Varying a minibinder against the acetyltransferase YdaF

The target was the ribosomal N-acetyltransferase YdaF from Peptoniphilus, or a domain of it: MEKLYCQRLILRLPIPDDAYDLYEYGKDDQVTKFLTWDSYKGVKDAEEILKIFSVQDEKVPRFAIYHKEDKKVIGIIEGRIRQTNSKDRCAELGYVLNKNYWSKGYMTEACKEFIKYLFEKKNIHRIEAMADVRNIASQKVMEKCLMTYEGTLRELFFRKGQYVSFKIYSILQA

The starting design was a 77-residue minibinder: GPGEDSPAGRVKRWVFQYNTEMVTIRFRYAVRDALLRQANSPDPGSPEAQAEAAREIQEAAENFEREMAAARAFLNS

The two are predicted to dock like this:
Amino acid sequence: MEKLYCQRLILRLPIPDDAYDLYEYGKDDQVTKFLTWDSYKGVKDAEEILKIFSVQDEKVPRFAIYHKEDKKVIGIIEGRIRQTNSKDRCAELGYVLNKNYWSKGYMTEACKEFIKYLFEKKNIHRIEAMADVRNIASQKVMEKCLMTYEGTLRELFFRKGQYVSFKIYSILQA
Amino acid sequence: GPGEDSPAGRVKRWVFQYNTEMVTIRFRYAVRDALLRQANSPDPGSPEAQAEAAREIQEAAENFEREMAAARAFLNS
């Protein structure tokens, strides 16, 4: 099983035993505010999600973000791969982090190593990420990963009672 | 089923919502790119430029339908 080693984190495949750690952050509406998901009603929601996440999918490389010192999973990072031809492989980043671990550089640390993994091991040319225009923290993560701002998609989707606009960022393989 | 208020039902609806949003974004970008290529061609109004843009948009639409069908199949699994 692949593991990616960061300074304070290990990125490893999600396992069913991660359910309580996923529930800890997934039950918090503040964590899910900018996601398509509603907060979890119970740990069984996390268990159901892990039936999907713990199965390897070559089109969706996905890692649990394991905090070495606290010995717990604090988030998920994934890249959804699309390919329109043999030369055009692109991945779309998605991630979530436990609120108690925000503003400590953890997501940037995980994203940098995961971006390297996608370029080196998954033959990806272009990586994209989108953030709600109100999600300043996610935008800063993308900027710290040296992603290029490409524009704002105005009122792209209707989510949770309102139209939402997205900033799109990208990074190309050097 | 997918309307069920259970852990399995909620997860299937959440995955379906995420997948359909991603598929929709990819489709909108493909259409926009085809129209931009037509607009930047030497003769955007020519039958040839119009046919090429239509072909690109048709390919995008076919990919969109395949991805939406897969998303619906997962929702109903």

The binder's first helix lay across the site. Its early turns met a target helix carrying D45, E48 and I49, and a loop running from T36 to K41. Farther along, it crossed target strands that mixed charged residues (R80, E92, R159) with hydrophobic ones (M130, L156, F157). The binder's second helix touched the target's I52.

All structures and outcomes described here are predictions from a structural model, plausible but untested by experiment. Each variant was made from, and compared with, the best design up to that point, called the parent sequence.

The first change, Q17L, was predicted to be neutral. The binder's Q17, on the first helix, only grazed the target's T36, and leucine did the same. With so little of the side chain engaged, a more hydrophobic one probably had little to gain.

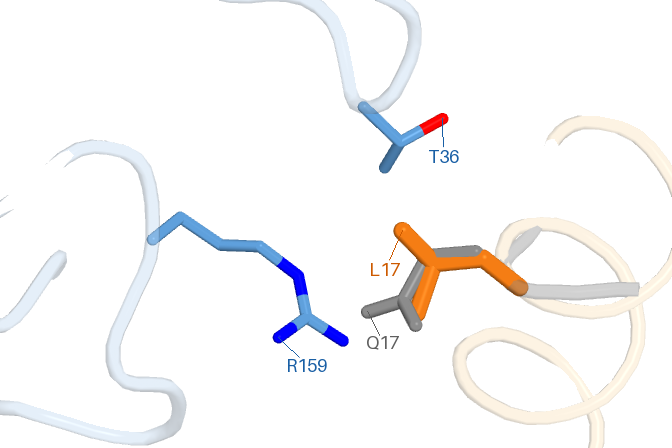
Q17L near the target's T36 and R159, with the old side chain in gray, the new one in orange and target residues in blue. Dashes in these pictures mark polar contacts in a single prediction; a bond that most other predictions lack is treated as absent in the text.

Together, P7K and R10V were predicted to be severely damaging. Near the start of the first helix, P7 had rested against the target's K44, D45 and E48, while R10 lay along the target's K41 and formed a salt bridge with D45. The variant could not be placed reliably on the target, so its contacts were unknown. Valine cannot form that bridge, and lysine may have been repelled by K44, but neither change was tested alone.

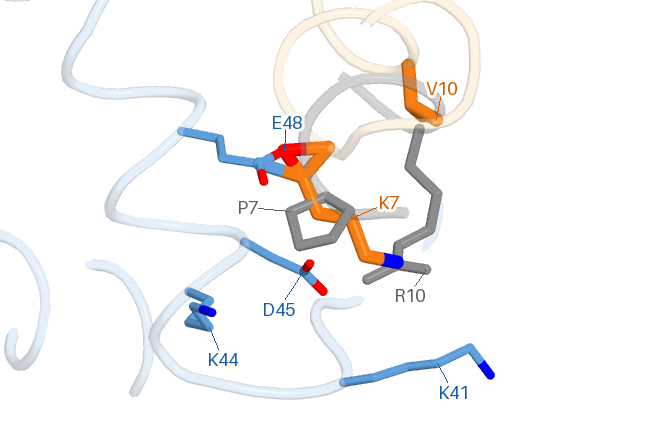
P7K and R10V with the target's K41, K44, D45 and E48.

A variant with D5Y and W14N was predicted to diminish binding. D5, in the binder's opening loop, had paired with the target's K41, and W14 had leaned on the target's W37, D38 and Y40. No dependable arrangement of the complex emerged. Tyrosine lacks aspartate's charge, and asparagine probably could not cover the loop as tryptophan's broad ring had.

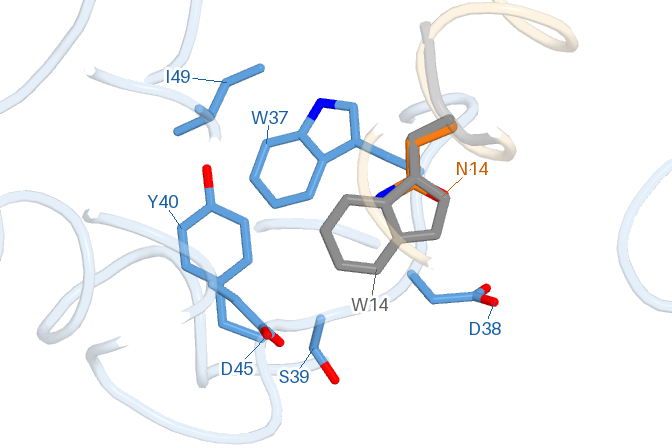
W14N among the target's W37, D38, S39, Y40, D45 and I49.

R26P was predicted to be tolerated, with no gain. Proline, in the middle of the first helix, kept arginine's contact with the target's R82 but lost its salt bridge to E92. Meanwhile the target's R80 gained a contact with the binder's M22 and a salt bridge with the binder's E67. These may have offset the loss, although proline usually strains a helix.

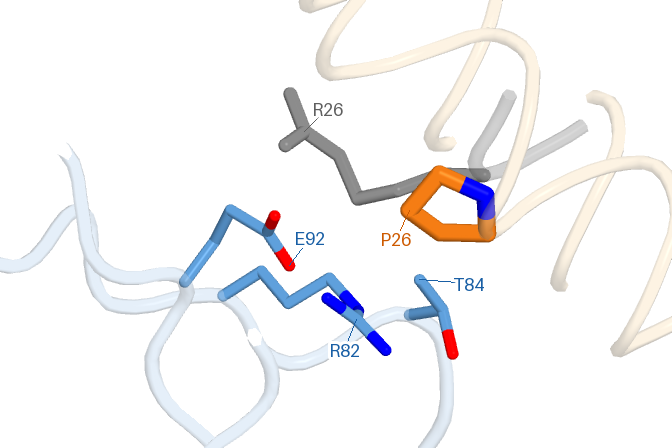
R26P beside the target's R82, T84 and E92.

Combining R10W with M22Y was predicted to be strongly deleterious. Tryptophan removed the charge that had paired R10 with the target's D45, and tyrosine put a rigid ring where the first helix's M22 had just brushed the target's E92. The variant's position on the target was uncertain, so the lost bridge and the added bulk remained only possible causes.

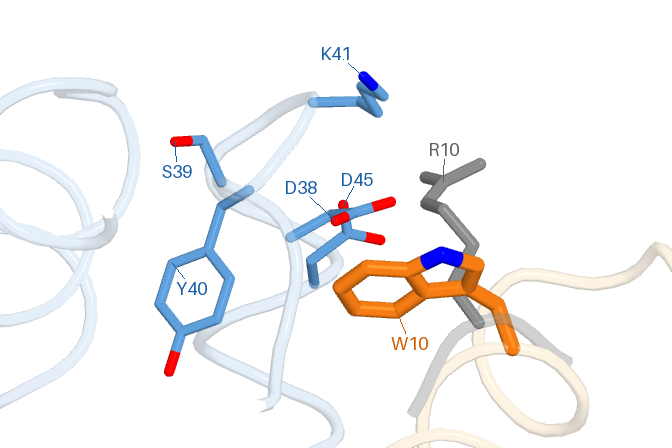
R10W with the target's D38, S39, Y40, K41 and D45.

D5E with W14K was predicted to be damaging. There was no trustworthy model of the new contacts, but glutamate kept the negative charge that D5 had offered the target's K41. Suspicion therefore fell more on W14K, which replaced the aromatic surface against the target's W37 and Y40 with a flexible, charged chain.

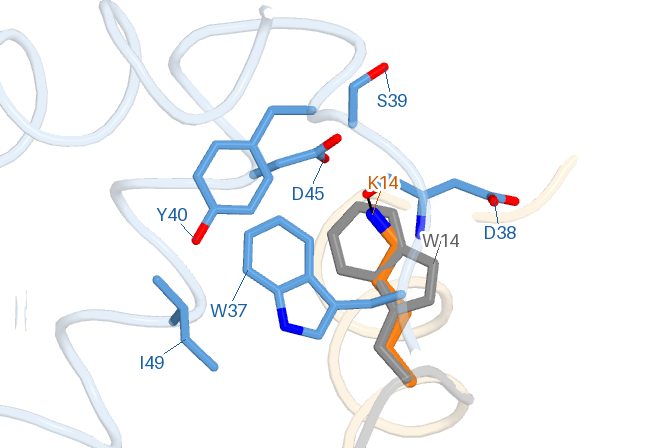
W14K and the target's W37, D38, S39, Y40, D45 and I49.

The pair P7I and F74L was predicted to diminish binding sharply. P7 had sat against the target's helix, and F74, on the binder's second helix, against the target's I52. Both replacements were hydrophobic, which suggested that shape mattered at one or both positions, but the complex was too uncertain to show how.

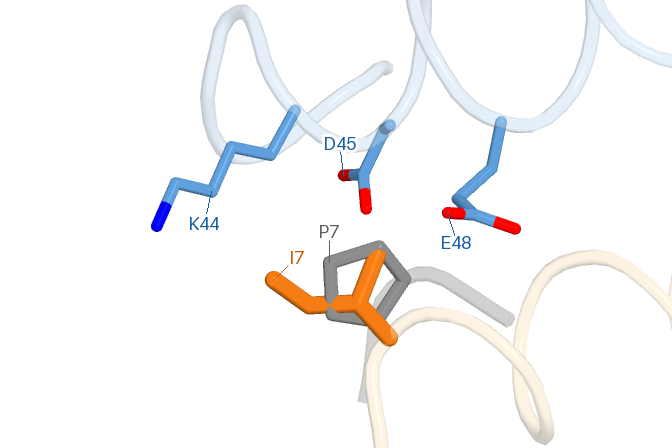
P7I next to the target's K44, D45 and E48.

D33Q was predicted to be beneficial, and this variant became the parent sequence. Neither residue, late in the first helix, kept a consistent contact with the target. Elsewhere, the binder's I25 reached the target's F166, its Y29 formed a hydrogen bond with the target's E150, and its R26 came close to the like-charged R82 of the target. Removing a negative charge may have let the helix settle differently, but no direct contact explained the gain.

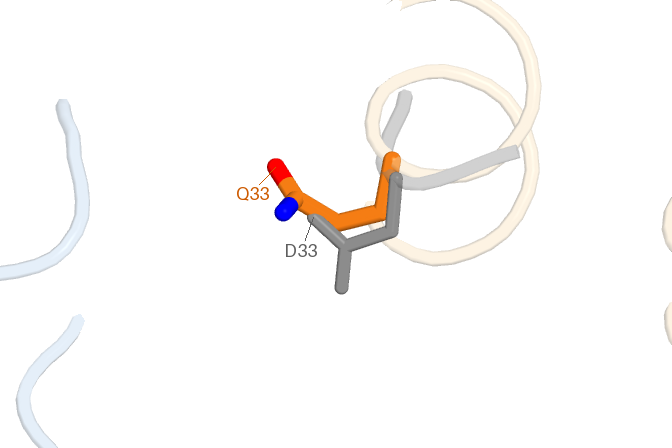
D33Q, with the old binder laid onto the new pose and no target residue near enough to draw.

I25V was predicted to leave binding essentially unchanged. Valine touched the same hydrophobic target residues as isoleucine: M130, L156, F157 and F166. The extra methyl group apparently added little at this point on the first helix.

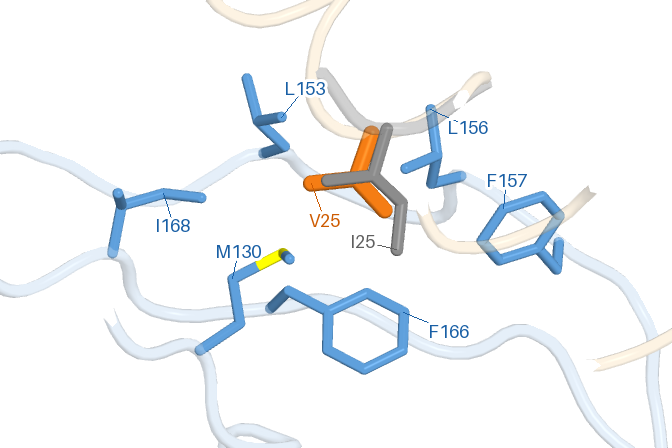
I25V among the target's M130, L153, L156, F157, F166 and I168.

The change A8R was predicted to be neutral. Early in the first helix, alanine had only skimmed the target's E48. Arginine could in principle have paired with that glutamate, but it remained just as peripheral and formed no salt bridge.

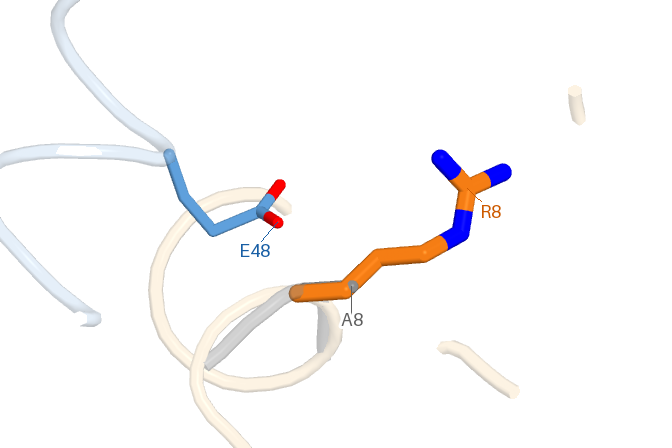
A8R beside the target's E48.

Reversing a charge with R32E was predicted to be tolerated, without benefit. The binder's R32 had made glancing contact with the target from E150 to L153, and glutamate kept only a light touch on L153. The position seemed too loosely engaged for its charge to matter.

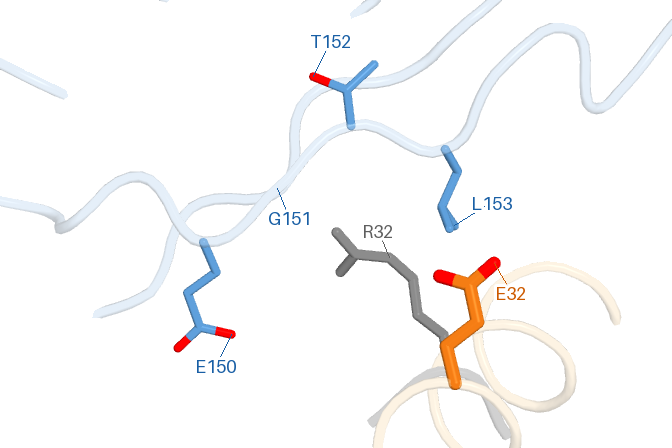
R32E near the target's E150, G151, T152 and L153.

Made together, E21I and R26E were predicted to be neutral. In the middle of the first helix, isoleucine kept E21's contacts with the target's T36 and F157 but lost its salt bridge to R159. Glutamate at position 26 exchanged arginine's bridges to the target's E92 and E128 for bridges to R80 and R82. The binder's Q17 also slipped away from T36. Gains and losses may have cancelled.

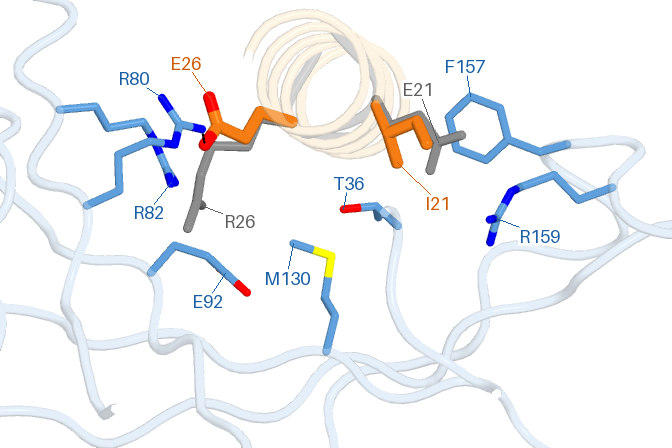
E21I and R26E with the target's T36, R80, R82, E92, M130, F157 and R159.

D5N plus E21D was predicted to be tolerated, and the parent sequence stayed as it was. Asparagine gave up the salt bridge to the target's K41, while the shorter acid at position 21 still reached the target's T36, F157 and R159. The binder's P7 gained contact with the target's D45, and its Q17 lost contact with T36. The bridge from D5 thus looked dispensable, which pointed further toward W14 in the earlier paired changes.

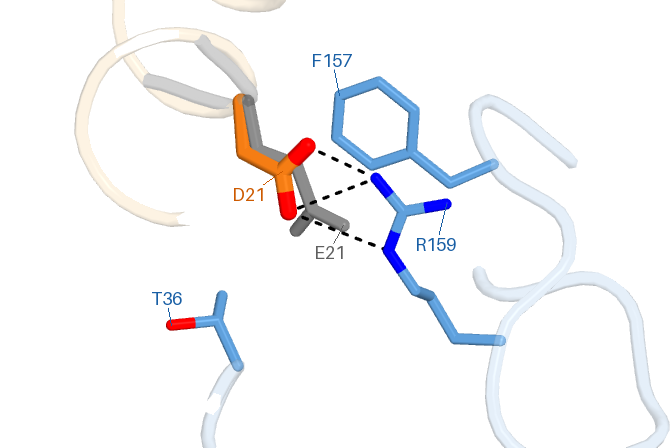
E21D beside the target's T36, F157 and R159.

R26D was predicted to boost binding and joined D33Q in the parent sequence. Arginine had paired with the target's E92 and E128, but at the price of sitting beside the positive R82. Aspartate instead formed salt bridges with the target's R80 and R82. The binder's Y18 and M22 settled against R80 and its Y29 against R82, while its Y18, N19 and I25 lost contacts with the target's T36, R80 and L156, respectively. Removing arginine seemed insufficient, since proline had been neutral. Glutamate had made the same bridges as aspartate without a net gain, so either the shorter acid fitted better or E21I had masked a benefit.

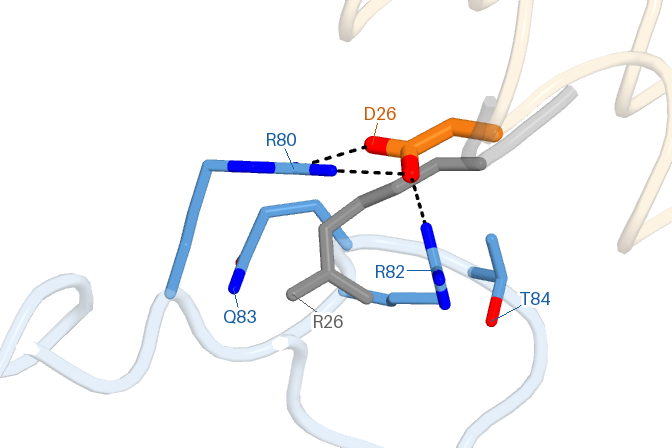
R26D near the target's R80, R82, Q83 and T84, with the old binder laid onto the new pose.

A variant carrying E21V and M22Q was predicted to be highly deleterious. Valine stayed against the target's F157 but lost the bridge to R159, and glutamine took methionine's place against the target's R80. The binder's Y29 lost contact with the target's R82 and D88, and its A30 with T84, although its D26, E59 and N63 found new contacts on that target loop. The lost bridge alone was a doubtful explanation, since the E21I variant had also lacked it. A more polar residue at position 22, or valine's poor fit to helices, may have contributed.

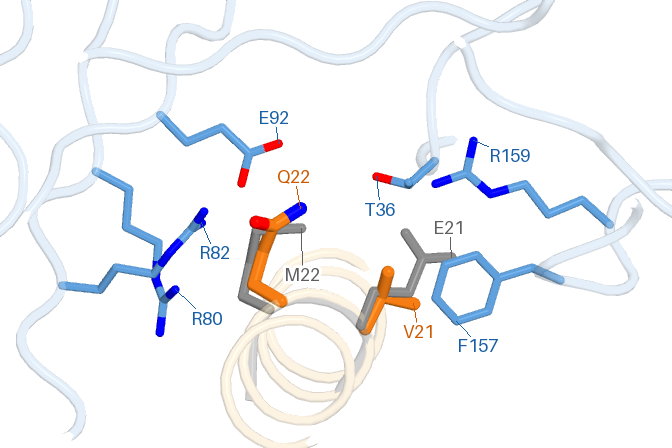
E21V and M22Q with the target's T36, R80, R82, E92, F157 and R159.

I25K with A30G was predicted to be advantageous, and both changes were kept. Lysine preserved isoleucine's contacts with the target's M130 and F157 and added a salt bridge to E92, as suits a hydrocarbon chain with a charged tip. Glycine, farther along the first helix, only grazed the target's T84 and D88, where alanine had rested on T84. The binder's M22 gained contact with E92, and its D26 lost the bridge to R82. Lysine seemed the likelier source of the gain, but no variant separated the two changes.

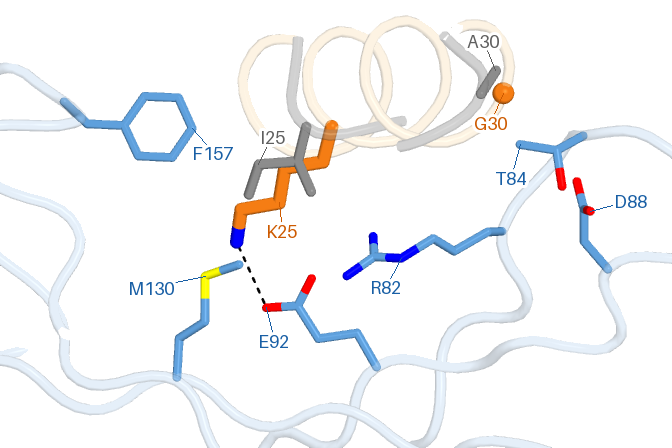
I25K and A30G among the target's R82, T84, D88, E92, M130 and F157.

The best design overall carried I25K, R26D, A30G and D33Q, had a confidently modelled interface, and was predicted to bind far better than the start: GPGEDSPAGRVKRWVFQYNTEMVTKDFRYGVRQALLRQANSPDPGSPEAQAEAAREIQEAAENFEREMAAARAFLNS

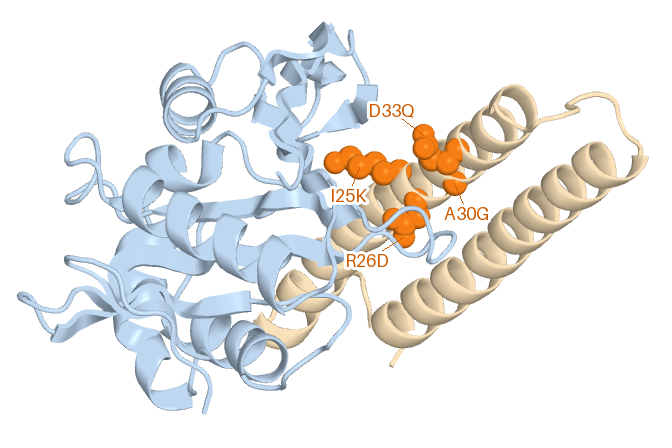
The whole final complex, with the target in pale blue, the binder in pale orange and side chains that differ from the start as orange spheres.

Against this target, the predictions favored a long helix that matched the local charges along its path. At its near end, that meant keeping the binder's compact P7 against the target's helix, its positive R10 by D45 and its aromatic W14 on the loop around W37, though each was changed only alongside another residue. In the middle, they favored an acid at binder position 21 facing the target's R159, methionine at 22 against R80 and E92, lysine at 25 (tested only with G30) reaching across M130 and F157 to E92, and aspartate at 26 facing R80. Farther on, glutamine was preferred to aspartate at 33. Only the gains at 26 and 33 rested on single changes.

The changes tried at the binder's peripheral positions 8, 17 and 32 made little difference. The variants to avoid were those that replaced P7, R10, W14 or M22, all of which, in the pairs tried, were predicted to diminish binding.